Designing an antibody against a Dysosmobacter helix-hairpin-helix protein

The surface this antibody Fv covers is a largely greasy patch formed by two helices and the loops that follow them, with charged residues around its rim. The target is a helix-hairpin-helix domain-containing protein from Dysosmobacter sp., possibly just one domain of it. All structures and outcomes here are computed by a model, so they are plausible but unmeasured.

Target sequence: MGKRIAAVMEALGIRQVSDLVGRDPEELYRQECLLKGFQEDRCALYVWRTAVYYAEHPEPEAEKLKWWHWKDRPYPPAKEGEQP

Starting antibody: VH: EVKLLESGPGLVQPSQTLSLTCTVSGFSLNIKGVSWVRQPPGKGLEWIAAIITENDPLYNSALKSRLSINRDTSKSQVFLKMNSLQTEDTAIYFCTRPSQENRKSYWGPGTMVTVSS VL: DIQMTQSPPSLSASLGDKVTITCQASQDISRAVAWYQQKPGKAPRQLIRYAFELVLGTPSRFSGSGSGRDFSFSISNVASEDIASYYCLQIVRDMTFGAGTKLEIK

Modelled complex:
Amino acid sequence: MGKRIAAVMEALGIRQVSDLVGRDPEELYRQECLLKGFQEDRCALYVWRTAVYYAEHPEPEAEKLKWWHWKDRPYPPAKEGEQP
Amino acid sequence: EVKLLESGPGLVQPSQTLSLTCTVSGFSLNIKGVSWVRQPPGKGLEWIAAIITENDPLYNSALKSRLSINRDTSKSQVFLKMNSLQTEDTAIYFCTRPSQENRKSYWGPGTMVTVSS
Amino acid sequence: DIQMTQSPPSLSASLGDKVTITCQASQDISRAVAWYQQKPGKAPRQLIRYAFELVLGTPSRFSGSGSGRDFSFSISNVASEDIASYYCLQIVRDMTFGAGTKLEIK
Repeated sequence: MGKRIAAVMEALGIRQVSDLVGRDPEELYRQECLLKGFQEDRCALYVWRTAVYYAEHPEPEAEKLKWWHWKDRPYPPAKEGEQP
Repeated sequence: EVKLLESGPGLVQPSQTLSLTCTVSGFSLNIKGVSWVRQPPGKGLEWIAAIITENDPLYNSALKSRLSINRDTSKSQVFLKMNSLQTEDTAIYFCTRPSQENRKSYWGPGTMVTVSS
Repeated sequence: DIQMTQSPPSLSASLGDKVTITCQASQDISRAVAWYQQKPGKAPRQLIRYAFELVLGTPSRFSGSGSGRDFSFSISNVASEDIASYYCLQIVRDMTFGAGTKLEIK
């Protein structure tokens, strides 16, 4: 991590990829908005979904590393049997 | 310039419902969040409610059952309702926009609400 | 519910002193802390966000530090205009102020 990590990321407790393991992308998005005092673009949520997926999968699927894959797909999957 | 202004009834009776309005200018409520903070006379600050993200209001857990926060973006107004008022709800009520992008926070001047028979 | 235990409840200082106020969170909140100043008869003013970052316009004699559960707020070279009450605020899933610290100048 460089010394230019945004202060908001540190306020969320995220300094490295391993800090994303077990985190909820919906909650990270909500907390980011609360800390910033404004609602971020929804794409930020899709990026959070991508980042947490990446952090939790040792052999990630290339399609699931594209943030637009997560536009209409929550992570983790909402129901048993859904692909992430 | 960013401005916030509270308006409310001043004096209300116990068991009634408080209705407060925060009128804002200089920013869009679609994007920027607003919070309500109160302060009983001679006491500390208490955060009551916030509306930051769309359709996701946040309430003080001790007060949640009595609170409702809503906004009307076309009128640039945020509304707070509090049911079942008691004398302990007597306080100055502030609306505020917290700091963003390292810029200062903005506060209204506050409106005094006295709950008394 | 995250509780913020702020101490001391009051302070008396001489001009030019350094003072320190602390807040302890009931759980790890990383750096999700802000500090507020409220001068008598005025609306509060946010001085610090993210535990340490000065809001634009905050004099450099104010500082904040801490992470996890323990947070500090300091004023170096205390001036008469610093007579105020100071509050920490946690900003995680909800928001909770500390009880406040009243600063007086002797």

Numbering runs sequentially along each chain. Swaps are in the antibody, and the residues they touch are the target's. Each mutant is compared with the parent, the best design so far.

Q: Heavy-chain I52 rests on C33, L34, G37 and F38, while heavy-chain P98 grazes G37. Does I52W+P98G push affinity up or down?

A: Sharply down, the model predicts, and it finds no reliable pose. Tryptophan may be too bulky, or glycine may loosen its loop; this pair cannot say which.

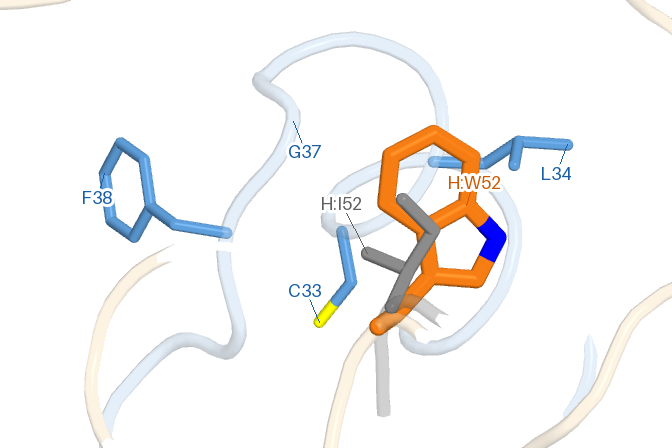
Heavy-chain I52W, laid onto the parent's pose, by C33, L34, G37 and F38, with the old side chain gray, the new orange and the target blue. These views use one predicted model apiece and draw its polar contacts as dashes; some don't hold up in repeat predictions, and the text doesn't count them.

Q: I'm planning light-chain R93W. The arginine forms a salt bridge with E27 and hydrogen-bonds to the R30 backbone. What happens to binding?

A: Predicted binding decreases, and the pose becomes uncertain. Tryptophan cannot pair with the negative charge of E27, which probably explains the loss.

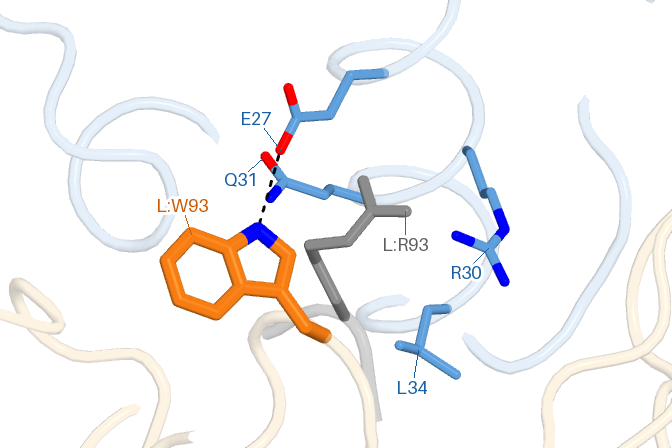
Light-chain R93W near E27, R30, Q31 and L34.

Q: Heavy-chain T53 lies against C33 and Q39, and light-chain I91 against L34 and L35. Would ordering T53D+I91T give me a better binder?

A: No, a much worse one is predicted, with no dependable placement. Both swaps add polarity at packed positions, so either could be responsible.

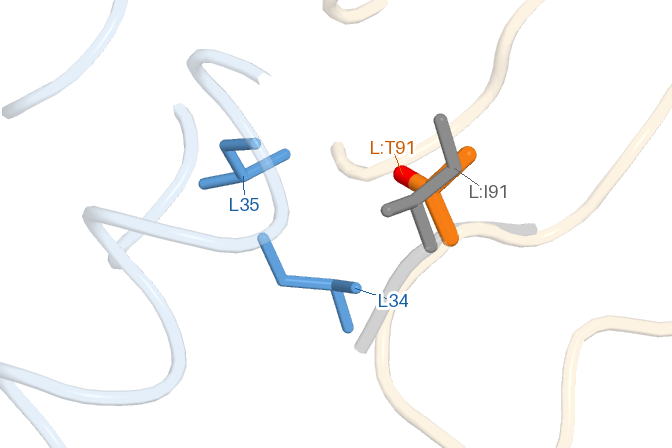
Light-chain I91T, laid onto the parent's pose, beside L34 and L35.

Q: Heavy-chain K32 only brushes G37 and F38. If you tried K32R+I91T, again replacing the light-chain isoleucine on L34 and L35, what would you anticipate?

A: A steep predicted decline, without a settled pose. K32R keeps its charge, so suspicion falls on the recurring I91T, though it is not tested alone.

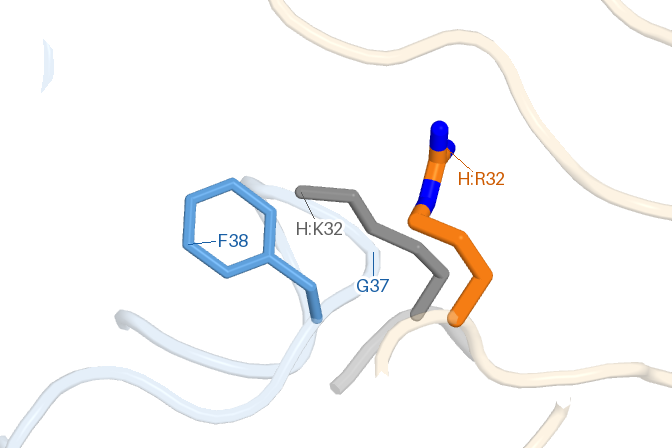
Heavy-chain K32R near G37 and F38.

Q: Heavy-chain P98 skims G37, and light-chain V92 skims Q31 and L34. In your opinion, does P98G+V92F raise or lower affinity?

A: It raises predicted affinity, and this mutant becomes the parent. G98 makes no lasting contact, while F92 forms a backbone hydrogen bond to Q31. Light-chain S30 now meets L12 and light-chain R31 bonds backbone to backbone with A11, although light-chain I91 leaves L34. The light chain may sit better, but neither swap can claim the credit alone.

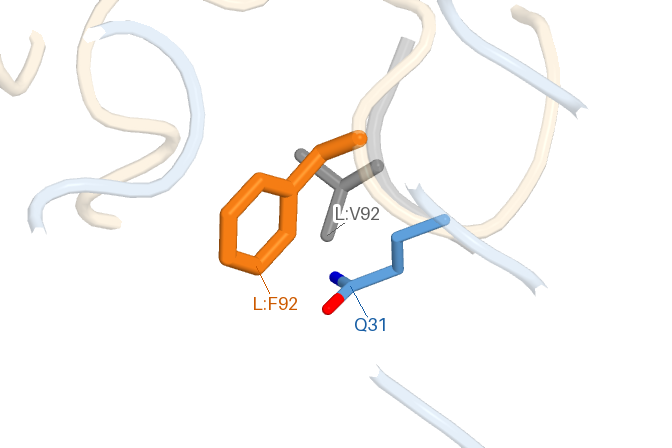
Light-chain V92F beside Q31.

Q: Suppose I introduce heavy-chain I52M+E54D+E101I with light-chain I91P. I52 covers C33, L34, G37 and F38, E54 has a backbone hydrogen bond to Q39, E101 touches F38, and I91 touches L35. What happens?

A: Computed binding falls heavily, and no convincing pose emerges. Proline could distort its loop, but four simultaneous changes obscure the cause.

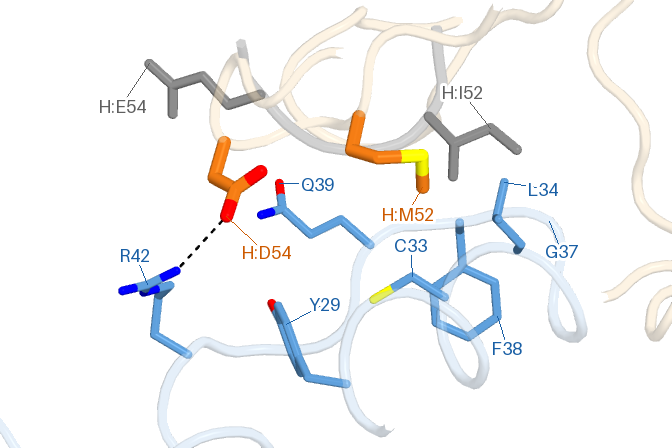
Heavy-chain I52M+E54D near C33, L34, G37, F38 and Q39.

Q: Heavy-chain G33 bonds backbone to backbone with G37, beside the patch that heavy-chain I52 covers. Would G33Q+I52L be a better binder?

A: No, an equivalent one by prediction, so the parent stays. Q33 keeps that bond, leans on G37 and hydrogen-bonds to the C33 backbone. L52 only grazes R30 and L34, and heavy-chain T53 and E54 lose their links to C33 and Q39 respectively. Gains and losses seem to cancel.

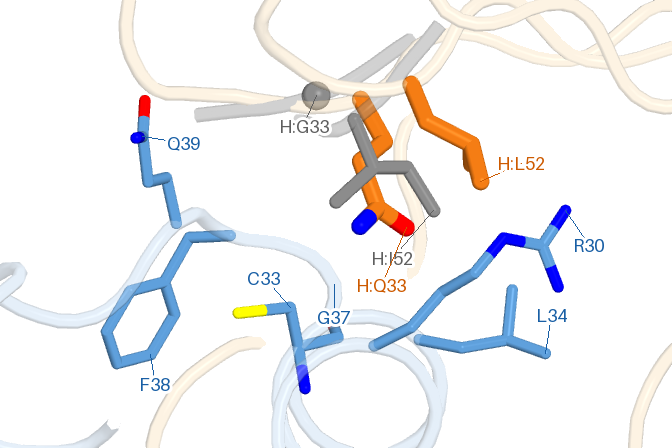
Heavy-chain G33Q+I52L near C33, L34, G37 and F38.

Q: What would you expect from E54N+I91F, given that heavy-chain E54 bonds to Q39 and light-chain I91 rests on L35?

A: A large decline in modelled binding, with the pose in doubt. Phenylalanine is greasy but may not fit the isoleucine's space; E54N could also contribute.

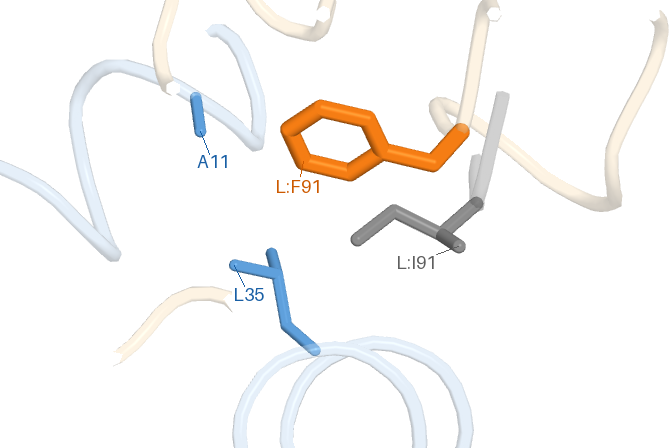
Light-chain I91F near A11 and L35.

Q: Heavy-chain Q100 lies against L35 and K36 in this parent. Does Q100G move affinity up or down?

A: Neither direction, the model suggests, and the swap is not kept. G100 makes a backbone-to-backbone bond with K36, which may offset the lost side chain.

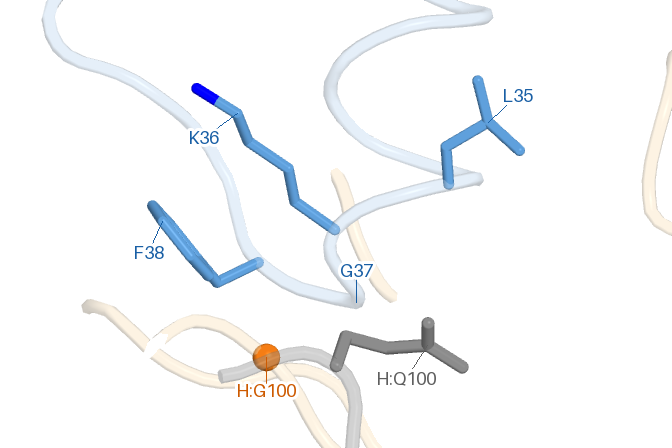
Heavy-chain Q100G near L35, K36, G37 and F38.

Q: I plan to make light-chain S30Y, where the serine touches L12. How does binding respond?

A: Predicted binding increases, making this the new parent. Y30 covers both L12 and G13, and light-chain I91 regains L34. The broad ring probably buries surface that serine leaves exposed.

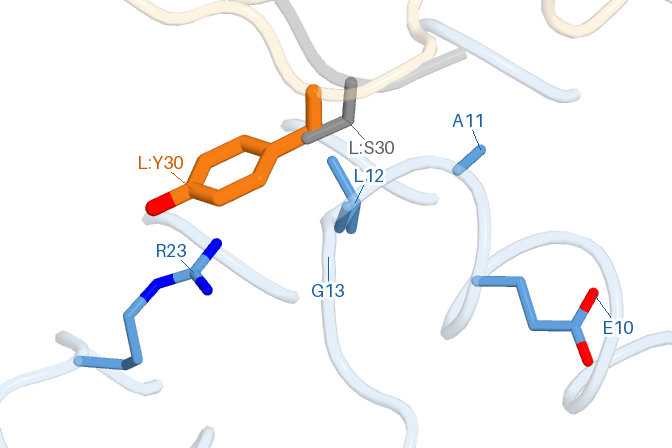
Light-chain S30Y near A11, L12, G13 and R23.

Q: Heavy-chain K32 brushes G37 and F38, and heavy-chain I52 sits on L34, G37 and F38. Would ordering K32M+I52N get me a better binder?

A: No, a far worse one in the model, which cannot place it with confidence. Polar asparagine on a greasy patch is the likelier cause, though K32M is not cleared.

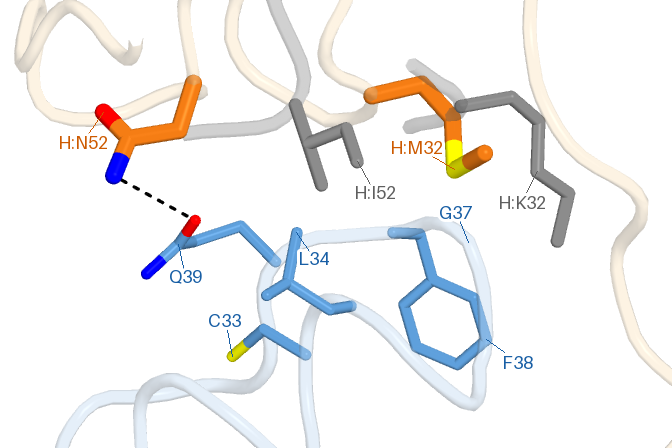
Heavy-chain K32M+I52N near L34, G37 and F38.

Q: Light-chain Y30 covers L12 and G13. What would you anticipate from Y30L?

A: A decline in predicted binding. Leucine still reaches both residues and light-chain Y50 picks up V8, but light-chain F92 loses L12. Since tyrosine beats both serine and leucine, a large, flat side chain seems to matter more than greasiness alone.

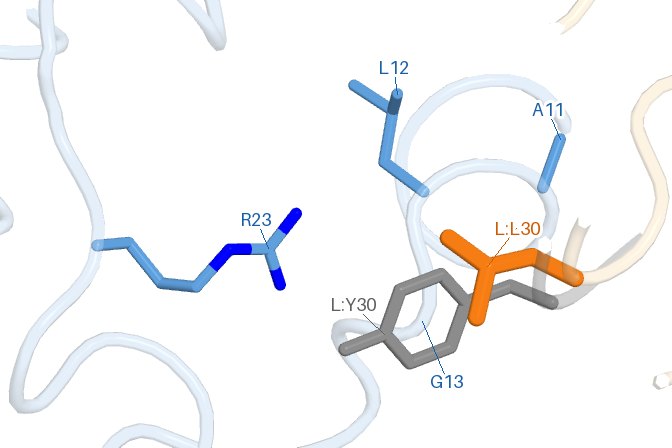
Light-chain Y30L near L12, G13 and R23.

Q: In the heavy chain, I31 skims F38 and Q39, K32 skims G37 and F38, E101 rests on R4, and N102 has no stable contact. Which way does I31N+K32Y+E101T+N102S push affinity?

A: Up, by prediction, and all four swaps enter the parent. Y32 settles on F38 and T101 on R4 and K36, while N31 just grazes F38 and S102 stays clear. Heavy-chain S99 and Q100 gain hydrogen bonds to the backbones of K36 and L35 respectively. Heavy-chain Q100 gives up F38, light-chain Y50 loses L35, and light-chain R93 loses its bond to R30. Aromatic packing and the new bonds plausibly outweigh these losses, but no swap is isolated.

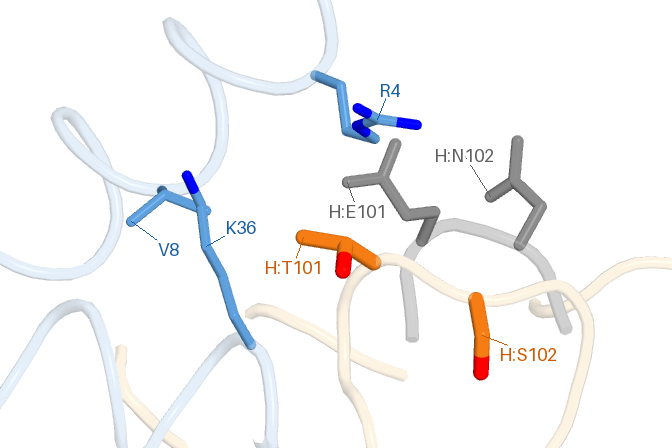
Heavy-chain E101T+N102S near R4, V8 and K36.

Q: What happens if I introduce heavy-chain I52W alone, replacing the isoleucine on L34, G37 and F38?

A: Modelled binding drops sharply. W52 touches C33, L34 and F38 but not G37, while heavy-chain T53 loses C33 and heavy-chain E54 loses its bond to Q39. The large ring probably pushes its own loop away from the target.

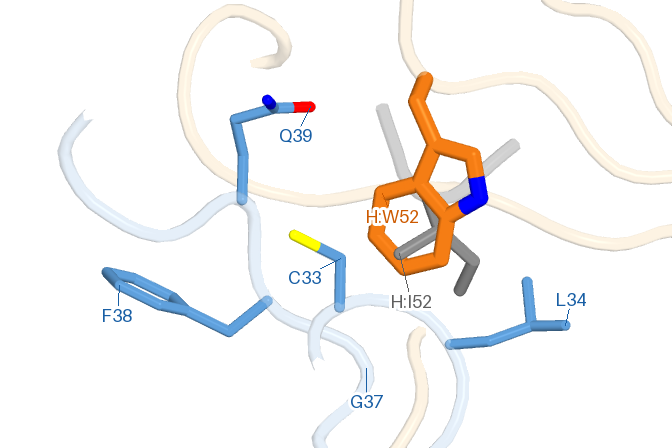
Heavy-chain I52W near C33, L34, G37, F38 and Q39.

Q: Heavy-chain Q100 now rests on L35 and bonds to its backbone, while light-chain M95 brushes L34. Would Q100G+M95G be a better binder?

A: No, it is predicted to be worse. G100 bonds to the K36 backbone and G95 has no steady contact. Heavy-chain N31 gains F38 and Q39, and heavy-chain I52 gains C33, but heavy-chain S99 loses K36, light-chain Y30 loses R23 and light-chain I91 loses L34. Q100G was neutral earlier, which points toward M95G, although the parent has changed since.

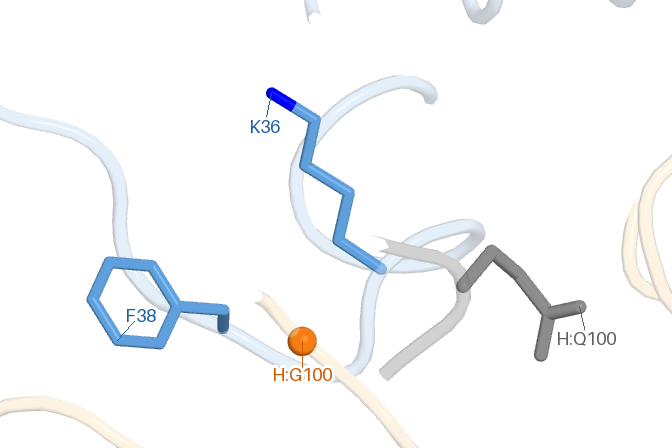
Heavy-chain Q100G near K36 and F38, with the parent laid onto the mutant's pose.

Q: Heavy-chain G33 bonds to the G37 backbone, and heavy-chain E54 to Q39. If you tried G33I+E54D, what would you expect?

A: A predicted decline. I33 keeps its bond and covers C33, L34, G37 and F38, and heavy-chain N31 gains F38 and Q39. However, D54 loses contact, heavy-chain T53 leaves C33, and heavy-chain I52 trades G37 and F38 for R30. I33 may compete with I52 for the same spot, though E54D could share the blame.

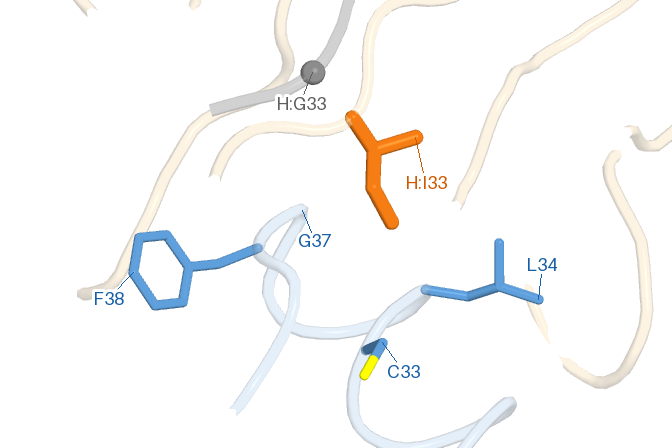
Heavy-chain G33I near C33, L34, G37 and F38.

The best design carries heavy-chain I31N+K32Y+P98G+E101T+N102S and light-chain S30Y+V92F. It is predicted to bind far better than the start, with moderate confidence in the modelled interface.

Final antibody: VH: EVKLLESGPGLVQPSQTLSLTCTVSGFSLNNYGVSWVRQPPGKGLEWIAAIITENDPLYNSALKSRLSINRDTSKSQVFLKMNSLQTEDTAIYFCTRGSQTSRKSYWGPGTMVTVSS VL: DIQMTQSPPSLSASLGDKVTITCQASQDIYRAVAWYQQKPGKAPRQLIRYAFELVLGTPSRFSGSGSGRDFSFSISNVASEDIASYYCLQIFRDMTFGAGTKLEIK

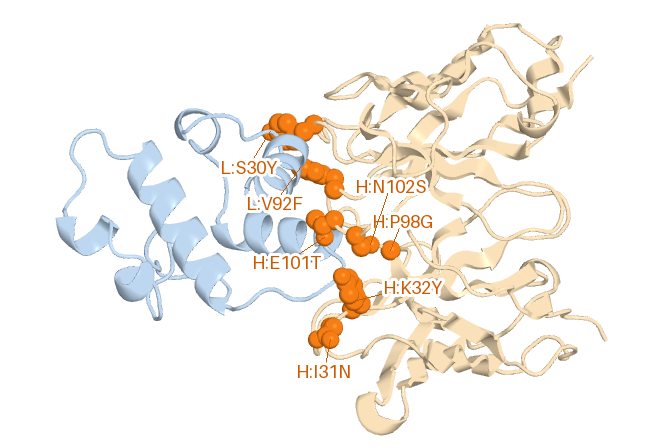
The final complex, with the target pale blue, the antibody pale orange and the changed side chains as orange spheres.

For this target, the predictions favor medium-sized greasy side chains at the center: heavy-chain I52 on L34, G37 and F38, and light-chain I91 on L34 and L35. Around them they favor aromatic rings, most clearly light-chain Y30 on L12, G13 and R23. Light-chain F92 on L12 and Q31 and heavy-chain Y32 on F38 fit that pattern, though both arrive with other swaps. Light-chain R93 supplies a positive charge for E27. Hydrogen bonds involving backbone atoms complete the fit, from heavy-chain G33, E54, S99 and Q100 and light-chain R31, A32 and F92.

The predictions argue against tryptophan at heavy-chain 52 or light-chain 93, and against trading the light-chain Y30 ring for serine or leucine. With less certainty, since these swaps come only in combinations, they also discourage replacing light-chain I91 or heavy-chain E54, making heavy-chain 52 polar, or crowding it with isoleucine at heavy-chain 33.